Antibody variants against Immunity protein 22

The target is Immunity protein 22 from Bacillaceae: MEKQGMVSIWLGNIKTQNQLEKYVNLTYDEDGESIPSKFFVDFSIDMDETDEDFIEKAVLEEKSDNISALLEGCSYEEIILPKIRGYVNVNKLYNAVILIYNFEYEDLVNSFEDFDYITSTSYLQ

The starting antibody Fv, with its heavy (HC) and light (LC) chains each numbered sequentially: VH: QITLKESGPTLVKPTQTLTLTCTFSGFSLRWSNVKFSWIRQPPGKALEWLALIDSDDNVSNNPSLKSRLTVTKDTSKNQVVLTMTNMDPVDTATYYCARNTIFYELAYWGQGTLVTVSS VL: DIQMTQSPSSLSTSVGDRVTITCRASQGINNRLAWYQQKPGKAPKLLIYEASRLESGVASRFSGSGSGTDFTFTISSLQPEDVATYFCQQGYSSSFTFGQGTKLEIK

Structure prediction before any mutation:
């Protein structure tokens, strides 16, 4: 659901940044209406509850199981990491990260193919 | 830890072109929506935004300086480069690079470099 | 572009006093306003984002309020380490602008 001050976090594996962008980025039909990406469909995310300008995503060169390494350089890293480090247990190697700001995912789909929903937390102090 | 550091000449002559490099660490340029800004501050005066470059290399410039500014990014070197042509003594300032958040706040700043324009 | 007008341009007050600085935008900018503290010889430090939200590691005596065109920055009880110049910045458009600054001194 749309929720000011919340960020939802997915981790996964994908070969390239361009493939991640294709997986996540919305497209538009002939009337200019948004078409959900495969990521939105896979995780049953309602586009009307999100803003595409509030999505951050990255592919790392090497896989990691360290949440600090995976989130290094995201917006509000220094607020988000302390809040999740104590309860997020990353026990797989990942190279891809997706963040949606001002959105709280209600955990409808925990995993789909190569992506896992990890948590939602506040990016506010 | 995200860090940014400005480097380049500290003294240039009037009419010369200034080139400043911002070198950063502690994150990947592969993040979508990563943005960097250049800001300057003449001694004792207000901050002045110069330019912003986004993750797609689209550049927004301060309209009053637009014809003099070029900003580029080199992801292989973790660098953002500012070029400013036709320097004049009024361009004497501390030049900062900074990283914007997804909402355009400037959360991370370099230490700044003073550039003096003088004969 | 969007002009940001700060008031006052300078302020001298006592430790423990409440400090109020205002910033007015030439057009509506919703809540896209940030406040920065700059100490002499240092880079600016982000204190407040989205008009009212405290950045990580910033003391709770700092606060911000407002939306649209009129914004207020407050220090509830001035401390000696708060001597600095304070700037507002609109982040509404990609052509960011800063206020002129407010120099805050003790006495």
């Amino acid at each position: 659901m749309e929720k000011q001050g919340m960020v939802s976090i997915w981790l996964g594996n994908i070969k390239t940044q361009n493939q991640l962008e294709k997986y996540v980025n919305l497209t538009y039909d002939e009337d200019g209406e948004s078409i959900p990406s495969k990521f939105f469909v896979d995780f049953s995310i309602d586009m009307d509850e999100t803003d595409e300008d509030f999505i951050e995503k990255a592919v790392l060169e090497e896989k990691s199981d360290n949440i600090s390494a995976l989130l290094e350089g995201c917006s509000y890293e220094e607020i988000i990491l302390p809040k999740i480090r104590g309860y997020v247990n990353v026990n797989k190697l990942y190279n891809a990260v997706i963040l949606i700001y001002n959105f709280e995912y209600e955990d409808l789909v925990n995993s789909f193919e190569d992506f896992d929903y990890i948590t939602s937390t506040s990016y506010l102090q | 830890q995200i860090t940014l550091k400005e480097s380049g000449p500290t003294l240039v002559k009037p009419t010369q072109t200034l080139t400043l490099t911002c070198t950063f660490s502690g994150f990947s340029l592969r993040w979508s929506n990563v943005k960097f800004s250049w800001i300057r501050q003449p001694p004792g005066k207000a901050l002045e935004w110069l330019a912003l470059i986004d993750s797609d290399d689209n550049v927004s410039n301060n309209p009053s300086l637009k014809s003099r500014l070029t900003v580029t990014k080199d992801t292989s070197k973790n660098q953002v480069v500012l070029t400013m042509t036709n320097m004049d003594p009024v361009d004497t300032a501390t030049y900062y690079c900074a990283r914007n958040t997804i909402f355009y706040e400037l959360a991370y700043w370099g230490q700044g470099t003073l550039v003096t324009v003088s004969s | 572009d969007i002009q940001m007008t700060q008031s006052p341009s300078s302020l001298s007050t006592s430790v423990g006093d409440r400090v109020t600085i205002t910033c007015r935008a030439s057009q509506g900018i919703n809540n896209r306003l940030a406040w920065y503290q700059q100490k002499p010889g240092k880079a600016p430090k982000l204190l407040i984002y989205e008009a009212s939200r405290l950045e990580s590691g910033v003391a709770s005596r700092f606060s911000g309020s407002g939306s649209g065109t009129d914004f207020t920055f407050t220090i509830s009880s001035l401390q000696p380490e708060d001597v600095a110049t304070y700037f507002c910045q609109q982040g509404y458009s990609s052509s960011f602008t800063f206020g002129q600054g407010t120099k805050l001194e003790i006495k």

All structures and binding outcomes here are computed predictions, not measurements.

1. What does HC T101L, in CDR-H3, do to the starting design, which serves as the first reference? Result: It is predicted to strengthen binding and becomes the reference. Both side chains rest against target Y76, but leucine's larger nonpolar surface may suit the ring better. Elsewhere, HC R30 gains hydrogen bonds to the backbone of target L70 and E72, HC F103 meets target N102, and HC I2 and F27 leave target G73.

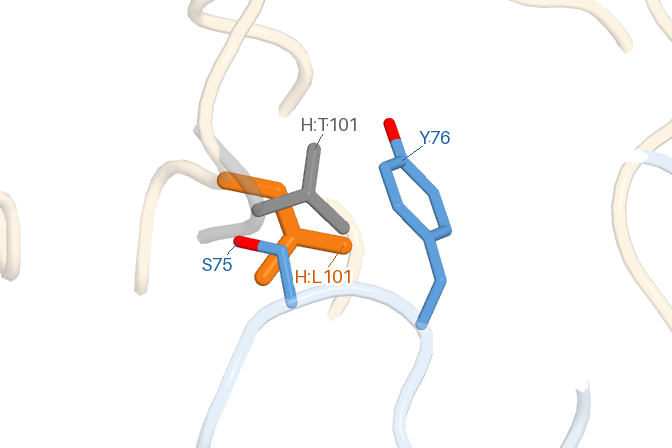
HC T101L beside target S75 and Y76, with the old side chain in gray, the new one in orange and target residues in blue. Only one of the repeated predictions is pictured each time, with dashes for its possible hydrogen bonds; the description keeps to bonds found in a majority of the models.

2. How does HC Y104W, a larger aromatic in CDR-H3, compare with the reference? Result: Predicted binding is about the same, and the reference stays. Tyrosine only grazes target D53, and tryptophan finds no lasting contact, so the larger ring appears to have nothing to work with.

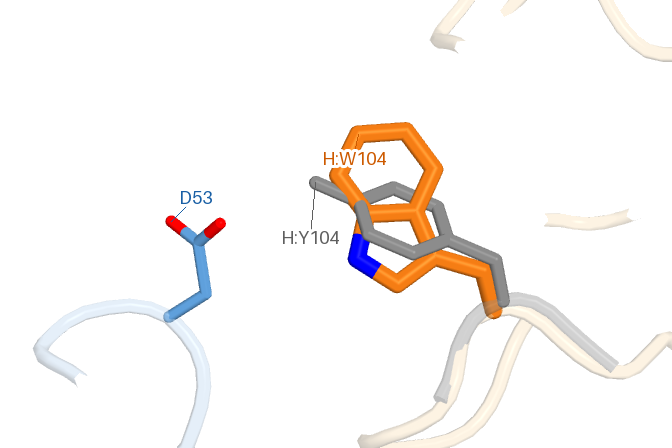
HC Y104W with target D53.

3. What follows from HC R30S, which puts a small, neutral side chain in CDR-H1? Result: Little change in binding is predicted, so the edit is not kept. Arginine lies against target A58 and L60 and hydrogen-bonds to the backbone of target L70 and E72. Serine merely brushes target Q17, K57, A58 and V59, which suggests that the arginine contacts add little overall.

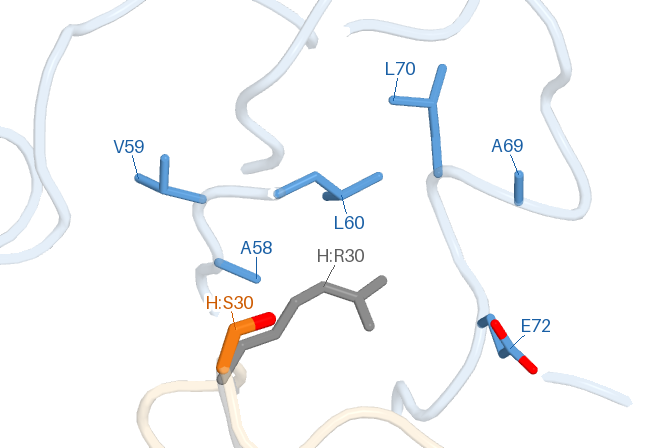
HC R30S with target A58, L60, L70 and E72.

4. How does HC S55R, a long, positively charged side chain in CDR-H2, fare? Result: The edit is predicted to strengthen binding and is carried forward. Serine has no steady partner, whereas arginine reaches target Q17 and forms a salt bridge with target E21. Length and complementary charge probably account for the gain. HC N33 also gains hydrogen bonds to target E56 and S75 while losing its bond to the target D53 backbone, and HC S32 loses a hydrogen bond to target K57.

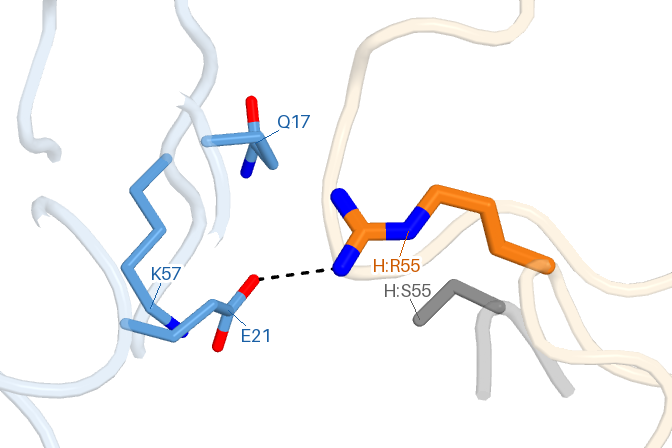
HC S55R with target Q17, E21 and K57.

5. What happens with HC W31D, which trades an aromatic for an acid in CDR-H1? Result: It is predicted to weaken binding greatly, and the reference stands. Tryptophan nestles among target E56, K57, A58, L71, E72, G73, C74, V97 and L99, and hydrogen-bonds to the target E72 backbone. Aspartate instead sits against target L60 and bonds to the target E61 backbone, while HC R30 loses target A58, A69 and L70. A small, charged group probably suits this largely nonpolar pocket poorly, and the binder appears to shift.

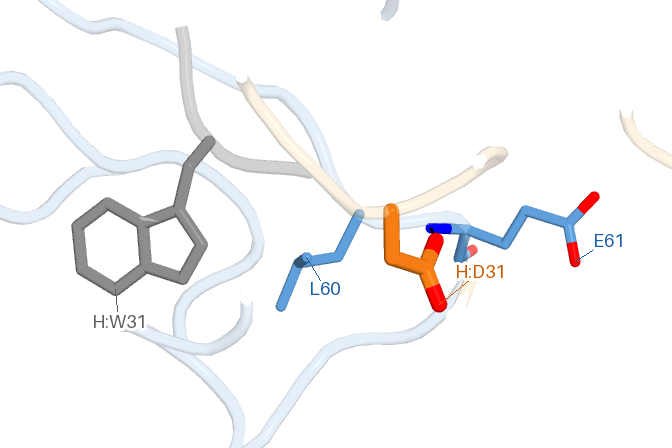
HC W31D with target L60 and E61, the old binder overlaid on the new pose.

6. What about HC W31V, a small nonpolar residue at the same position? Result: Weaker binding is predicted, so tryptophan stays. Valine keeps target E56, G73 and C74 but loses the other contacts, including target L71, V97 and L99 and the hydrogen bond. It seems too short to fill the pocket.

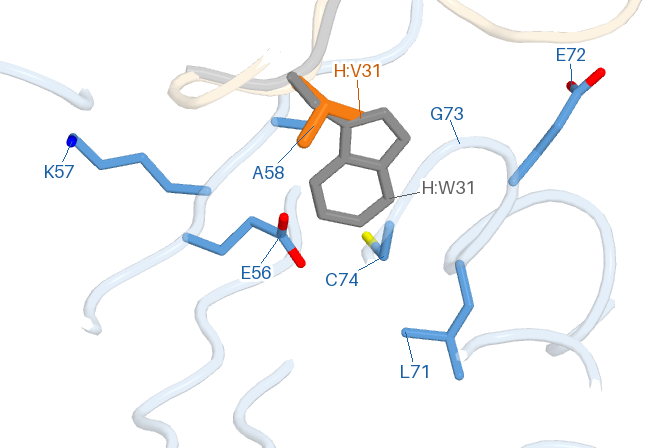
HC W31V with target E56 to A58 and L71 to C74.

7. How does HC W31L, with a longer side chain than valine, compare with the reference? Result: It too is predicted to weaken binding and is set aside. Leucine touches only target A58, G73 and C74. Nonpolar character alone apparently cannot replace the breadth and hydrogen-bond donor of the indole ring.

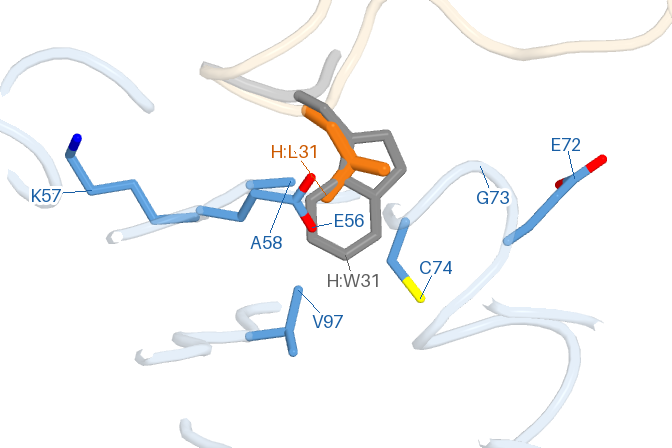
HC W31L with target A58, G73, C74 and V97.

8. What is the effect of HC F103Y, which adds a hydroxyl in CDR-H3? Result: Binding is predicted to weaken, and the reference is unchanged. Phenylalanine fits against target F54, Y76, Y101, N102 and Y123. Tyrosine hydrogen-bonds to target N102 and Y123 but keeps its packing only with target F54. HC N33 also loses its bonds to target E56 and S75, and HC I102 its packing with target S75. The new polar contacts seem not to repay these losses.

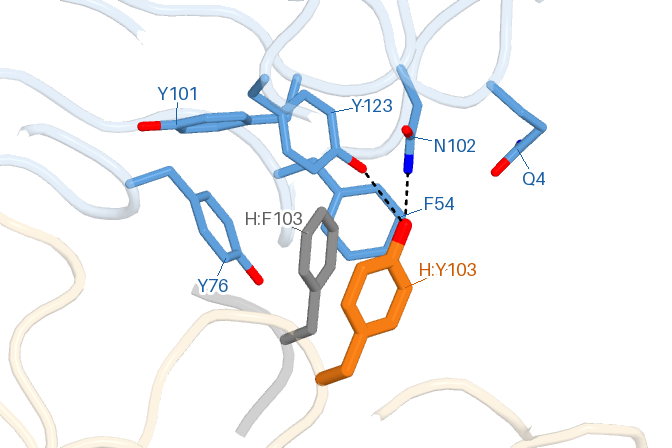
HC F103Y with target F54, Y76, Y101, N102 and Y123.

9. What does LC E50P, a proline in CDR-L2, do? Result: It is predicted to weaken binding and is dropped. Glutamate hydrogen-bonds to target N102, whereas proline only skims target L124, and neighboring LC Y49 loses its packing with target Y123. Proline's constrained backbone may unsettle the loop, so the missing hydrogen bond need not be the cause.

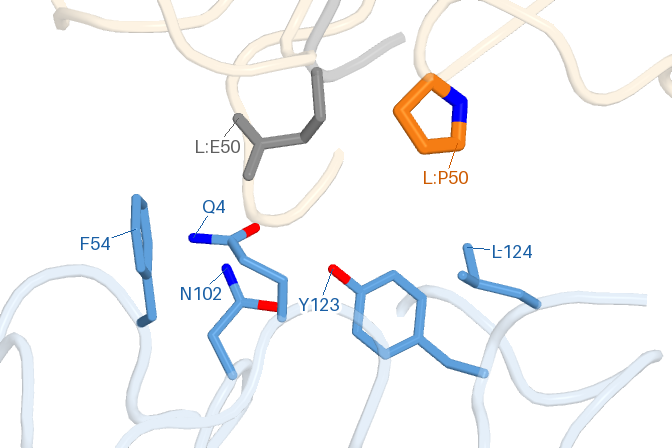
LC E50P with target N102, Y123 and L124.

10. How does HC N33S, a shorter polar side chain in CDR-H1, fare? Result: Stronger binding is predicted, and this variant becomes the reference. Serine retains asparagine's packing and hydrogen bonding with target E56 but not its bond to target S75. The bond from LC E50 to target N102 also disappears. These contacts do not explain the gain.

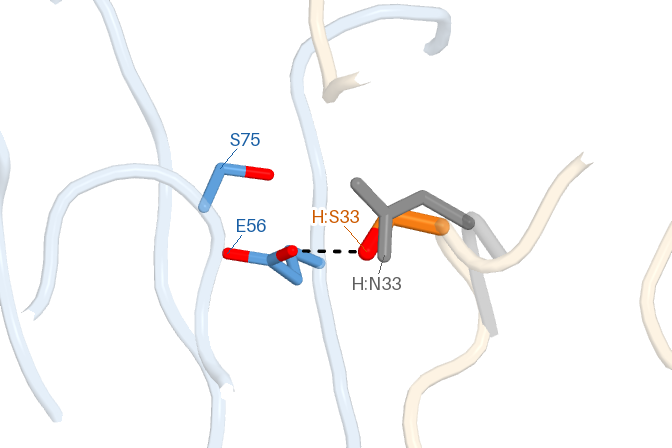
HC N33S with target E56 and S75.

11. With HC S33 now nearby, what does HC W31L do? Result: Again it is predicted to weaken binding, and tryptophan remains. Leucine contacts target E56, A58, G73 and C74, but misses target L71, V97 and L99 and the bond to the target E72 backbone. The pocket seems to need the large ring in this setting too.

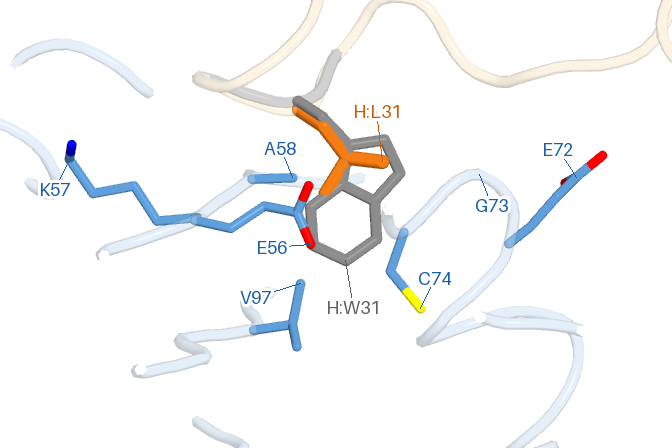
HC W31L with target E56, A58, G73, C74 and V97.

12. What comes of LC E55D, which shortens an acid in CDR-L2? Result: Predicted binding is essentially unchanged, and the reference stays. Glutamate has only glancing contact with target Y76 and Q125, and aspartate with target Q125 alone. With the charge preserved, there is probably little to gain or lose.

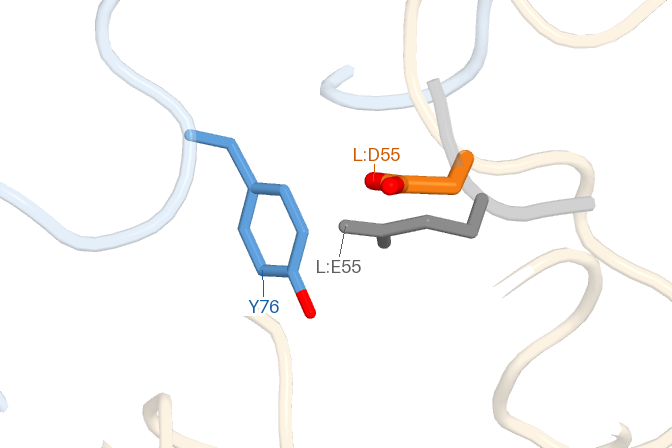
LC E55D with target Y76.

13. What is the effect of LC R53N, which swaps a long, charged side chain for a short amide in CDR-L2? Result: It is predicted to strengthen binding and joins the reference. Asparagine keeps arginine's contact with target L124 and adds hydrogen bonds to target Q4 and Y123. LC S52 and the LC E50 backbone now bond to target Q4 as well. A compact group that both donates and accepts hydrogen bonds may let this network form.

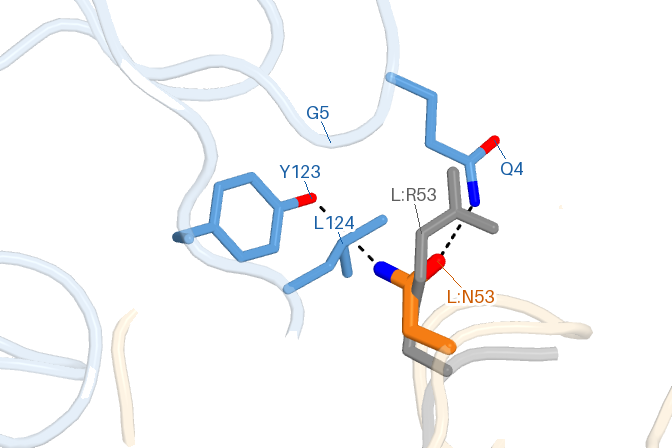
LC R53N with target Q4, Y123 and L124.

14. How does HC F103Y fare with HC S33 and LC N53 in place? Result: The edit is predicted to weaken binding and is not kept. Tyrosine now holds its packing with target F54, Y76 and Y123 and hydrogen-bonds to target N102 and Y123, but again loses target Y101. LC E50, S52 and N53 all lose their bonds to target Q4. In both settings, accommodating the hydroxyl seems to disturb contacts elsewhere.

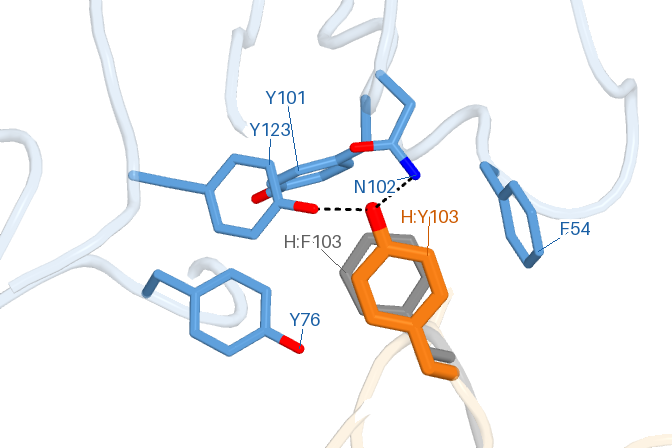
HC F103Y with target F54, Y76, Y101, N102 and Y123.

15. What happens with HC S28N, a longer polar side chain in CDR-H1? Result: Binding is predicted to stay about level, and the reference stands. Serine scarcely reaches target E72, while asparagine hydrogen-bonds to its backbone and side chain. Lost bonds from LC S52 to target Q4 and from LC N53 to target Y123 may offset that gain.

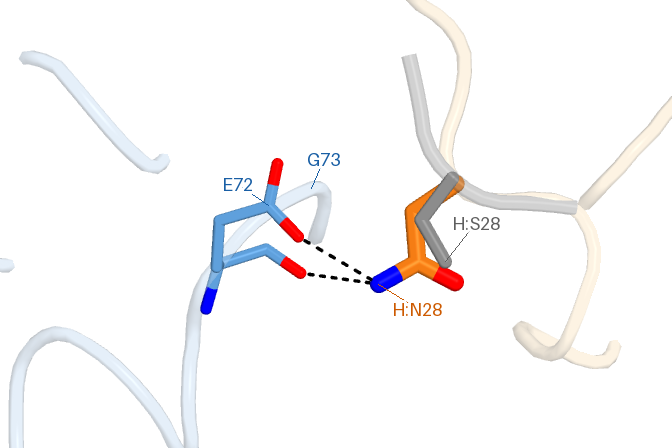
HC S28N with target E72 and G73.

The best design overall carries HC T101L, HC S55R, HC N33S and LC R53N, and is predicted to bind far more strongly than the start: VH: QITLKESGPTLVKPTQTLTLTCTFSGFSLRWSSVKFSWIRQPPGKALEWLALIDRDDNVSNNPSLKSRLTVTKDTSKNQVVLTMTNMDPVDTATYYCARNLIFYELAYWGQGTLVTVSS VL: DIQMTQSPSSLSTSVGDRVTITCRASQGINNRLAWYQQKPGKAPKLLIYEASNLESGVASRFSGSGSGTDFTFTISSLQPEDVATYFCQQGYSSSFTFGQGTKLEIK

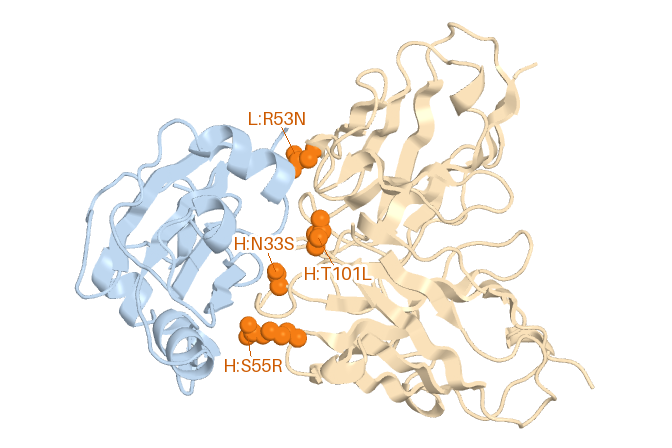
The whole final complex, with the target in pale blue, the binder in pale orange and side chains that differ from the start as orange spheres.

The predictions favor an interface anchored by aromatics: tryptophan at HC 31, in the pocket containing target L71, V97 and L99, and phenylalanine at HC 103, against target F54, Y76, Y101 and Y123. HC S32 pairs with the backbone of target K57, and HC I102 lies against target F54 and Y101, though no variant tests either.

Around these anchors, the predictions favor nonpolar leucine at HC 101 beside target Y76, a long positive side chain at HC 55 reaching target E21, small polar serine at HC 33 by target E56, and a compact amide at LC 53 bonding to target Q4 and Y123. The edits tried at HC 28, HC 30, HC 104 and LC 55 make little predicted difference. The predictions argue against smaller or acidic residues at HC 31, tyrosine at HC 103 and proline at LC 50, and against gaining hydrogen bonds at the cost of aromatic packing.